Nanobody variants against an Actinomycetes cupin

The surface this nanobody covers on its target, a cupin domain-containing protein from Actinomycetes, is a patch of strands and loops where glutamates and histidines mix with aromatic and small nonpolar side chains. Every structure and binding outcome here is computed, and none is measured.

Target sequence: MIDVRPLDRTSLERAYGIDGQRLLPWPELNAPFEGAWCVLRAGAASTPHAHEEYEIFIAVKGSAELVVDDERHPFAAGDVVRLPPGSTHRVVNDGDEDFEYYGVWWDPAMSARFVARHEASRP

Starting nanobody: EVQLVESGGGLVQPGRSLTLSCAASGFTVSGYNVGWYRQAPGKQRELVAAIDRPGTFYADSVKGRFTISRDNAKNSIYLQMNSLRPEDTALYYCAAWRGNPFNRKYWGQGTQVTVSS

Here is the predicted structure of the unmutated complex.
């Protein structure tokens, strides 16, 4: 049976200037990664930070600017960004509408079996 | 068991100073991002100051007045609050976390700071 968790925009948690709904905890999912639906309000910018977790951002709605190690990059719906571990990053929404993206992040060790399986299936 | 215990809150007049302390046990603060949050009545909890990978962050409303510090030898985190204003009135929480800011945080119980005449 599927288990659906709809986005509840009335109960988002604020972290570093971003309003988000965490993917976990979800025991049945048994995911080797974390995630969150993220909303960056019109005119807002996230607090910069860095971490060694691997991370991707998937832009879902609208556009913003992604700043990675002081380099600015456009970041718009449909883009998937791989953030280098240890990089300092933040998202800037100078626009008139909320920007929405999904973040997925995981510890380096969590991908080891996946990497090994991927390597074994190479032609 | 991981614990964060805040102290140093109280009632003070505008323009005065307070130092908040946060004693950590069950983990070593040097390995964590650490921060102070505050929550005023009817408002969401907001980050006030943090020490993490790029360095020290301060909310615009407290820049130049508040200073966060970490004493690894005492396994403690501090918030020096100078030139206090009525709008600084809030319940102040110490927090510690690793990695992504959305990761689960360890929280203290909070200490009340009230700034009024």
């Amino acid at each position: 049976m599927i288990d659906v968790r709809p986005l509840d925009r009335t109960s988002l948690e604020r972290a570093y200037g971003i309003d988000g709904q965490r993917l976990l905890p979800w025991p049945e999912l048994n995911a080797p990664f974390e995630g969150a639906w993220c909303v960056l309000r019109a005119g807002a910018a996230s607090t910069p930070h860095a971490h060694e977790e691997y991370e991707i951002f998937i832009a879902v709605k609208g556009s913003a600017e992604l700043v990675v190690d002081d380099e600015r990059h456009p970041f718009a719906a449909g883009d998937v960004v791989r953030l280098p571990p240890g990089s300092t990053h933040r998202v800037v929404n100078d626009g008139d509408e909320d920007f929405e993206y999904y973040g997925v992040w995981w510890d380096p060790a969590m991908s080891a079996r996946f990497v090994a399986r991927h390597e074994a299936s190479r032609p | 068991e991981v614990q964060l215990v805040e102290s140093g809150g109280g009632l003070v007049q505008p323009g005065r100073s307070l130092t908040l302390s946060c004693a950590a046990s069950g983990f070593t603060v040097s390995g964590y991002n650490v921060g102070w949050y505050r929550q005023a009545p009817g408002k969401q909890r907001e980050l006030v100051a943090a020490i993490d990978r790029p360095g020290t962050f301060y909310a615009d409303s407290v820049k130049g007045r508040f200073t966060i510090s970490r004493d690894n030898a005492k396994n403690s985190i501090y918030l020096q609050m100078n030139s206090l204003r009525p709008e600084d009135t809030a319940l102040y929480y110490c927090a510690a976390w690793r990695g992504n800011p959305f990761n689960r945080k360890y929280w203290g119980q909070g200490t009340q700071v009230t700034v009024s005449s």

Residues are numbered sequentially along each chain, not by an antibody scheme. Each round makes a mutation in the template, the best nanobody so far. At the start, the binder meets the target mainly through its CDR2 and CDR3 loops.

Round 1. Is G99R, in CDR3, an improvement over the starting template?

Result: No, it is predicted to be a large step backward. Binder G99 only grazes target H51 and E53, and with arginine the complex cannot be modelled reliably. The loop may need glycine's small size or flexibility here, despite the acidic residue nearby.

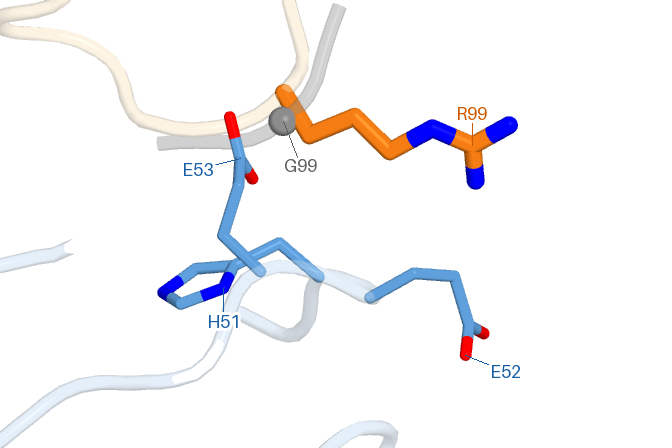
G99R near target H51, E52 and E53, with the old side chain gray, the new one orange and target residues blue. Only one of the repeated predictions is pictured each time, with dashes for its possible hydrogen bonds; only those that persist from model to model count as bonds in the text.

Round 2. Does N100S, in CDR3, leave binding increased, decreased or unchanged?

Result: About unchanged in the prediction, so the template stays. Like asparagine, serine lies against target W105 and makes a backbone hydrogen bond to target E53. The bond to target E55 goes, while binder framework residues Y37 and Q44 gain bonds to target E13 and L12, respectively. A smaller polar residue seems acceptable.

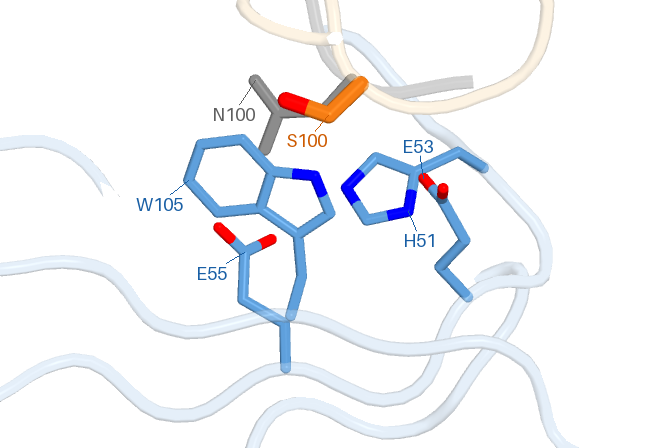
N100S with target H51, E53, E55 and W105.

Round 3. Is binding gained or reduced with N100F?

Result: Sharply reduced, by prediction. Asparagine hydrogen-bonds to target E53 and E55, whereas the phenylalanine variant has no trustworthy placement on the target. A large nonpolar ring probably fits poorly among these acidic side chains.

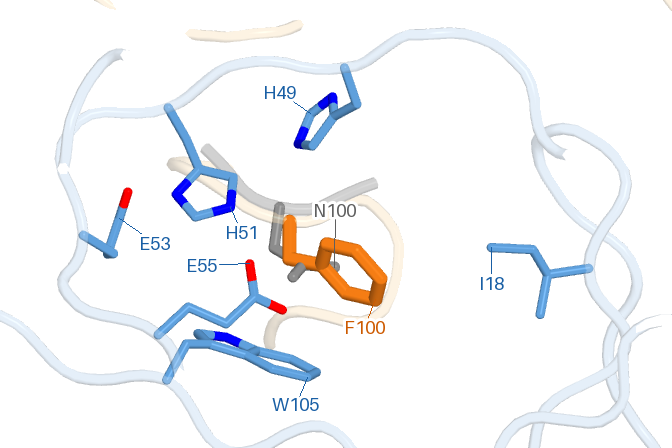
N100F among target H49, H51, E53, E55 and W105.

Round 4. Is N103K, in CDR3, likely to strengthen binding?

Result: No, it is expected to weaken it greatly. Binder N103 hydrogen-bonds to target E53 and W105, and lysine leaves no dependable model of the complex. Although a positive charge might seem to suit the glutamate, the long side chain may lack room.

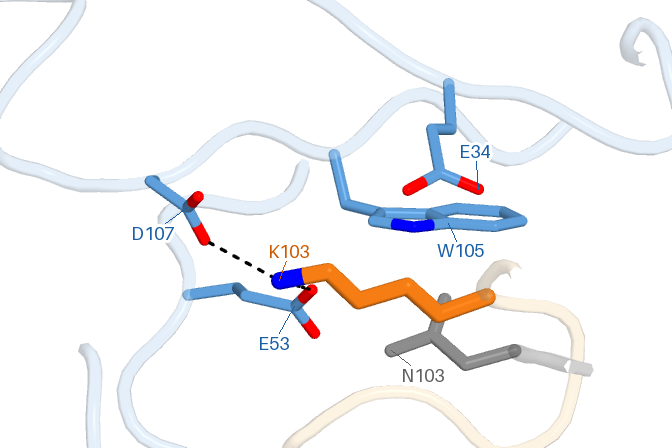
N103K beside target E34, E53, W105 and D107.

Round 5. How would you describe the impact of F57Y, in CDR2?

Result: Strongly positive in the model, and F57Y enters the template. Phenylalanine rests against target T47. Tyrosine keeps that contact, leans on target Y16 and hydrogen-bonds to its backbone. Binder Y37 and Q44 also gain bonds to target E13 and L12, but these appear in round 2 without benefit, so the added hydroxyl is the likelier cause.

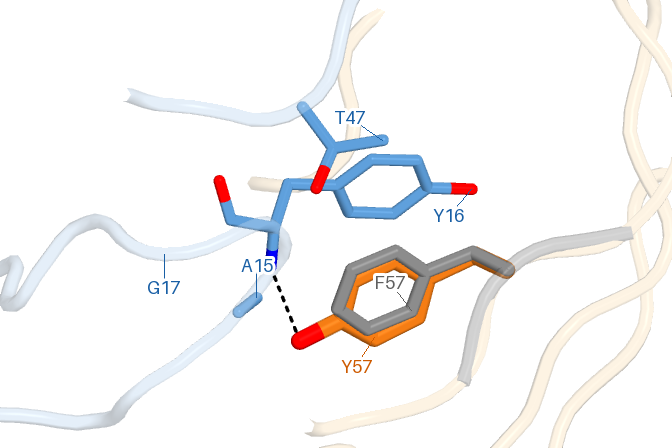
F57Y near target A15, Y16, G17 and T47, with the old binder laid onto the new pose.

Round 6. Does D52W, in CDR2, improve on the template?

Result: No, it is a large computed setback. Binder D52 hydrogen-bonds to target Y16. Tryptophan touches target Y16 and T47 but lacks that bond, and the framework bonds to target E13 and L12 disappear. Extra surface apparently cannot replace a well-placed polar group.

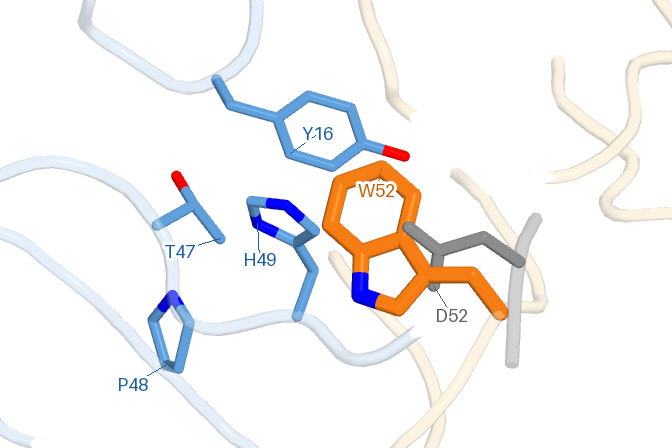
D52W with target Y16, T47, P48 and H49.

Round 7. Is binding increased, decreased or unchanged by R104P, in CDR3?

Result: Decreased, according to the prediction. Arginine only brushes target R22 and E34, and proline only R22, so direct contacts explain little. Elsewhere, binder Y37 loses its bond to target E13 and binder P54 leaves target H49. Proline's constrained backbone may alter how the loop sits.

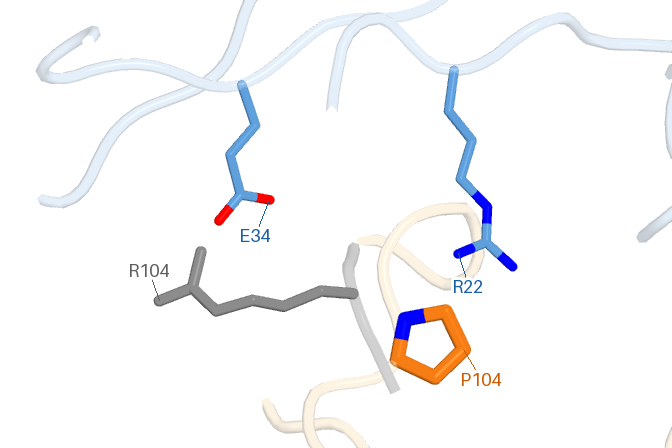
R104P beside target R22 and E34.

Round 8. Does the nanobody gain or lose binding with D52F?

Result: It is predicted to lose a great deal. Phenylalanine contacts target Y16 and T47 without aspartate's hydrogen bond to Y16. Binder W97 now bonds to that tyrosine and binder R53 to the target backbone, but these apparently do not compensate. The framework bonds to target E13 and L12 go again.

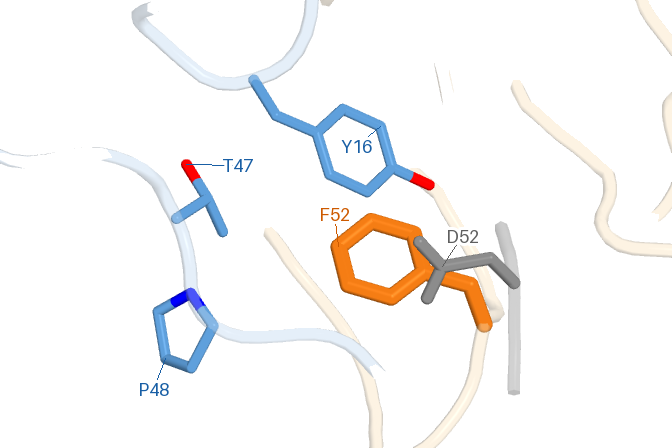
D52F with target Y16, T47 and P48.

Round 9. Is D52V likely to tighten binding?

Result: No, modelled binding is much weaker. Valine stays against target Y16, but its side chain cannot hydrogen-bond, and framework bonds to target E13 and D19 are lost. Since valine is small, bulk alone cannot explain the results at this position. The shared loss of aspartate's polar group fits better.

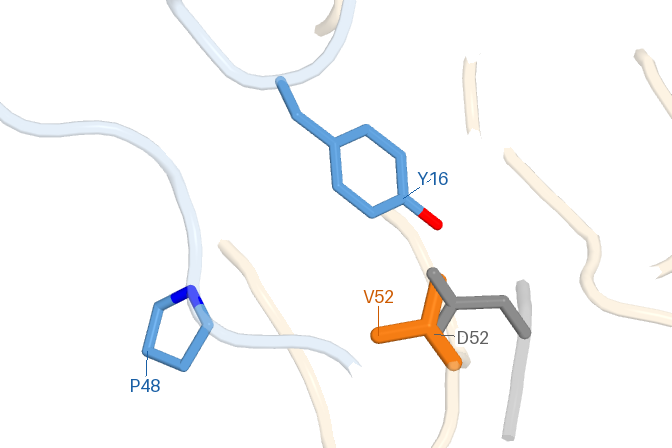
D52V next to target Y16 and P48.

Round 10. What impact does Y57Q have on binding?

Result: Negative, in the prediction. Glutamine still touches and hydrogen-bonds to target Y16, but gives up tyrosine's bond to that residue's backbone and its contact with target T47. The framework bonds to target E13 and L12 also vanish. In this template, tyrosine may help seat the wider interface.

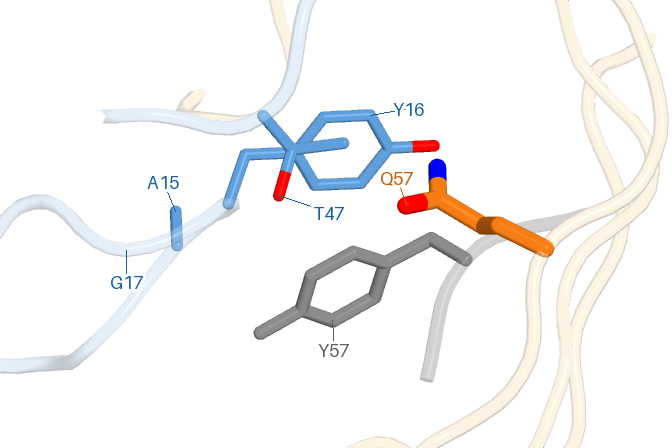
Y57Q near target A15, Y16, G17 and T47.

Round 11. Is the N103G variant an improvement over the template?

Result: Yes, a predicted improvement, and N103G is carried forward alongside F57Y. Glycine gives up asparagine's hydrogen bonds to target E53 and W105 and only skims the surface. Next door, the backbone of binder R104 gains a bond to target E34. Removing the side chain may let the loop settle more comfortably, which would also fit lysine's poor showing.

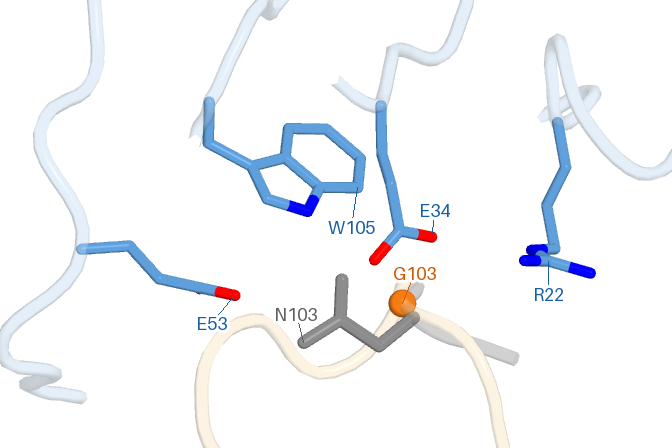
N103G with target R22, E34, E53 and W105.

Round 12. Would you classify binding with N100V as increased, decreased or unchanged?

Result: Greatly decreased, as modelled. Valine contacts target H51, E53 and W105, but asparagine's hydrogen bonds to target E53 and E55 are gone. The binder shifts, losing framework contacts with target L12, E13 and R14. A branched, nonpolar side chain seems ill suited here even at modest size.

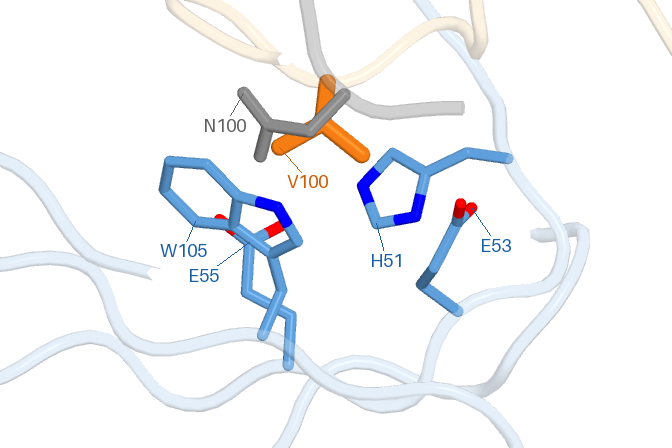
N100V among target H51, E53, E55 and W105.

Round 13. Is binding gained or reduced with F102L, in CDR3?

Result: Heavily reduced in the computation. Binder F102 nestles among target E13, A15, I18, G20, R22 and W105. Leucine keeps the backbone hydrogen bond to target R22, but of that packing only W105 remains. Being hydrophobic appears insufficient, and the pocket probably needs the broad ring.

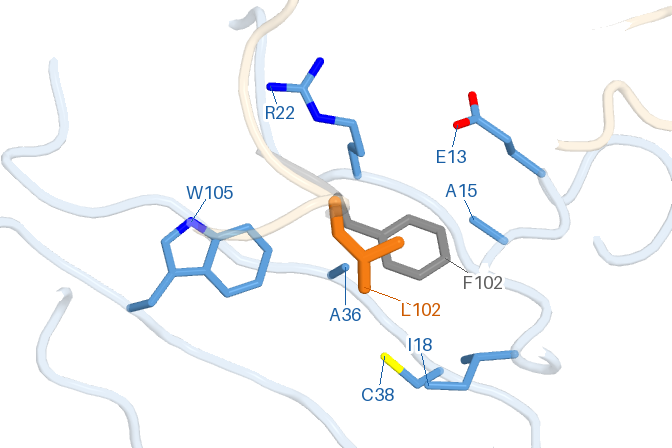
F102L with target E13, A15, I18, R22, A36, C38 and W105.

Round 14. Is N100G likely to strengthen binding?

Result: No, it is predicted to weaken it. Glycine loses the bonds to target E53 and E55 and makes only glancing contact with target H49, H51 and W105. Binder F102 also parts from target W105. The penalty is milder than valine's, suggesting that a gap costs less here than an ill-fitting side chain.

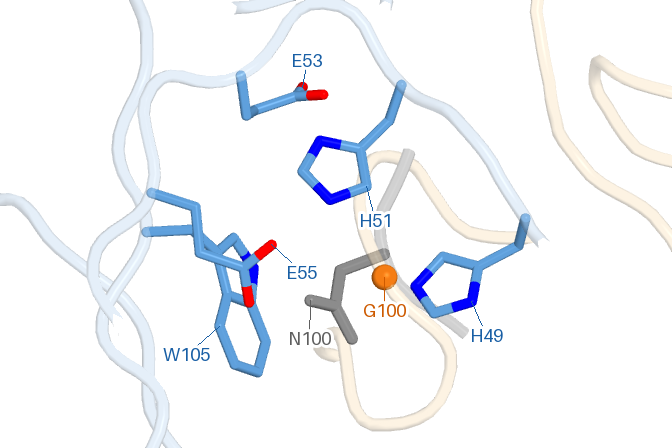
N100G near target H49, H51, E53, E55 and W105.

Round 15. How would you describe the impact of F102P?

Result: Strongly negative, by prediction. Proline retains the backbone bond to target R22 but none of the ring's packing. Binder R53 also loses its salt bridge to target E52, and binder N100 its contacts with target E55 and W105. As with leucine, an underfilled pocket is a plausible cause.

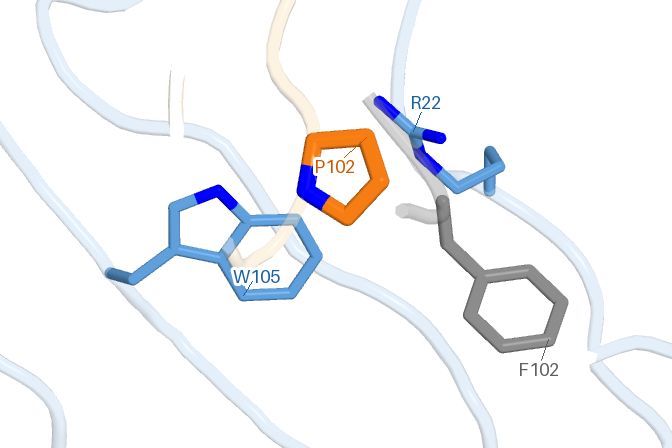
F102P beside target R22 and W105, with the old binder laid onto the new pose.

Round 16. Is P54R, in CDR2, an improvement over the template?

Result: Yes, computed binding improves, and P54R joins the template. Proline touches target H49, while arginine extends across target P48, H49 and T88. Binder R53 also picks up target A50, and binder N100 target H51. The new arginine forms no salt bridge, so its reach may matter more than its charge.

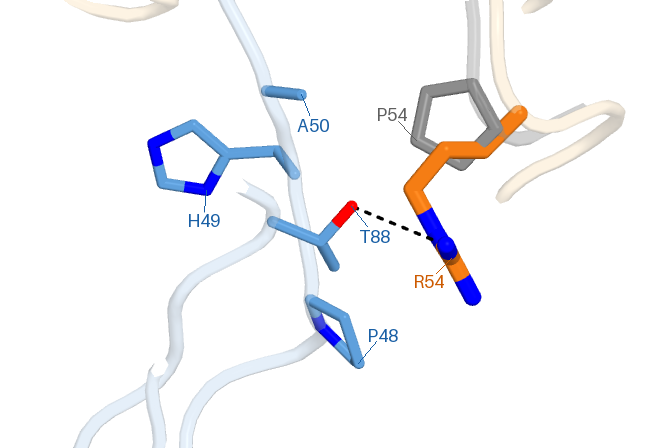
P54R with target P48, H49, A50 and T88.

Round 17. Does N100Y leave binding increased, decreased or unchanged?

Result: Much decreased, in the model. Tyrosine keeps contact with target H51 and W105 and still hydrogen-bonds to target E55, but the backbone bond to target E53 is lost. Binder R53 and R54 let go of target A50 and T88, respectively. As with phenylalanine, the ring is probably too large for the loop to sit well.

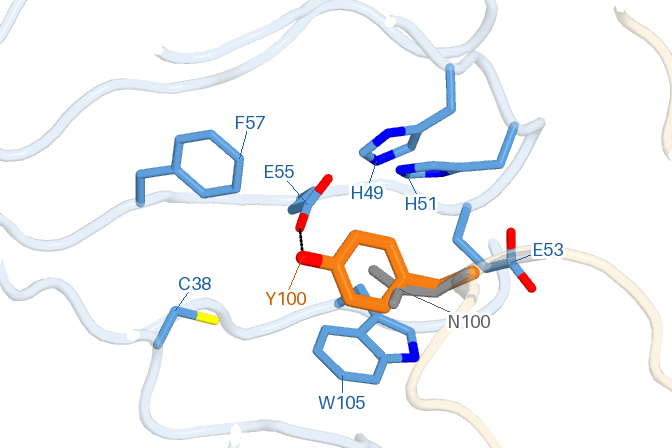
N100Y among target H49, H51, E53, E55 and W105.

Round 18. Is binding gained or reduced with N100D?

Result: Neither; predicted binding is about the same, and the template keeps asparagine. Aspartate preserves the backbone bond to target E53 and contact with target H51 and W105. It trades the bond to target E55 for a close approach of like charges, while binder Q44 gains contact with target L12, E13 and R14. Together with serine, this suggests that compact size and polarity matter more than the E55 bond.

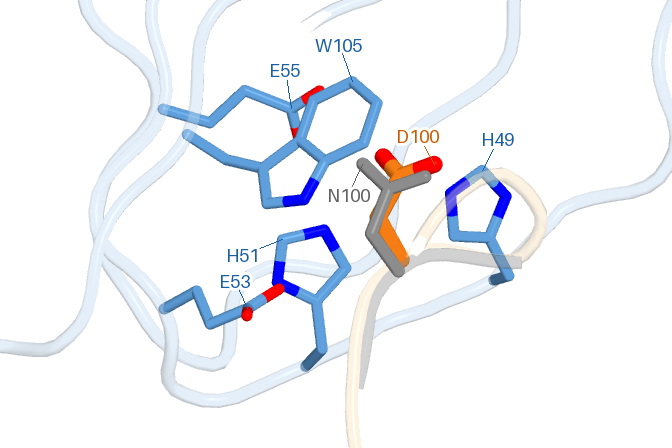
N100D with target H49, H51, E53, E55 and W105.

Round 19. Is Y57Q likely to strengthen binding in a template that carries N103G+P54R?

Result: No, it is predicted to be roughly neutral, and tyrosine stays. Glutamine lacks the bond to the backbone of target Y16 but lies against both Y16 and target T47. Unlike in round 10, the T47 contact and the framework contacts survive. The intervening mutations may make the interface less dependent on tyrosine, though neither can be singled out.

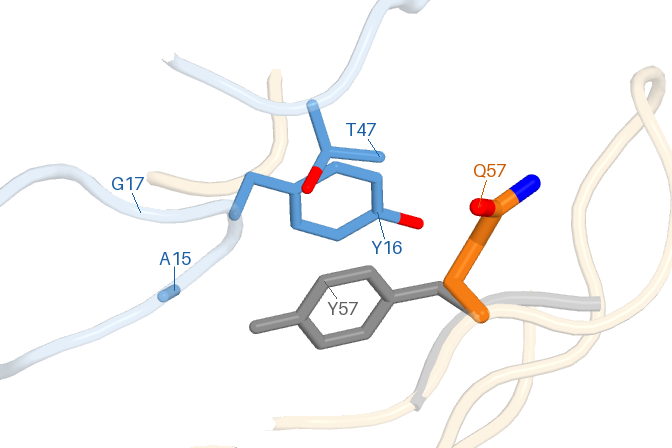
Y57Q beside target A15, Y16, G17 and T47.

The best design overall is P54R+F57Y+N103G, which is predicted to bind far better than the start.

Its sequence: EVQLVESGGGLVQPGRSLTLSCAASGFTVSGYNVGWYRQAPGKQRELVAAIDRRGTYYADSVKGRFTISRDNAKNSIYLQMNSLRPEDTALYYCAAWRGNPFGRKYWGQGTQVTVSS

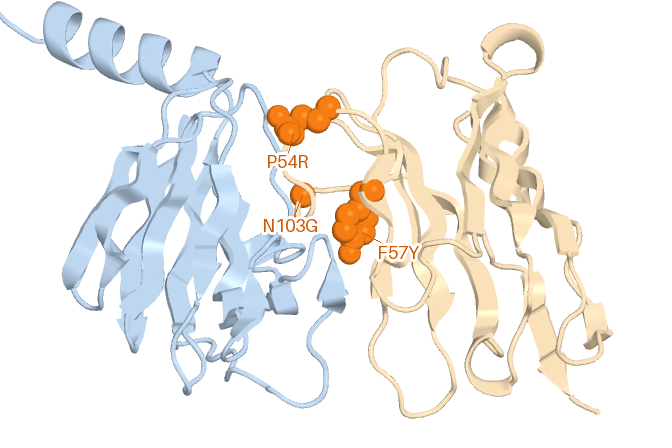
The whole final complex, with the target pale blue, the binder pale orange and side chains that differ from the start as orange spheres.

In CDR3, the predictions favor phenylalanine at binder position 102, filling the pocket lined by target A15, I18, G20, R22 and W105. Binder position 100 suits a compact polar residue that preserves the backbone bond to target E53: asparagine, serine or aspartate. Glycine is preferred at binder positions 99 and 103.

In CDR2, they favor aspartate at 52 for its hydrogen bond to target Y16, and arginine at 54 to reach across target P48, H49 and T88. Tyrosine is well ahead of phenylalanine at binder position 57, and glutamine matches it only in the later template. The modelled interface also includes a salt bridge from binder R53 to target E52 and framework contacts along target L12 to Y16, though no mutation tests these directly.

The predictions argue against nonpolar replacements at binder position 52, aromatic rings, valine or glycine at 100, and leucine or proline at 102. They also disfavor arginine at 99, lysine at 103 and proline at 104. Even on this glutamate-rich surface, fit appears to count for more than added positive charge.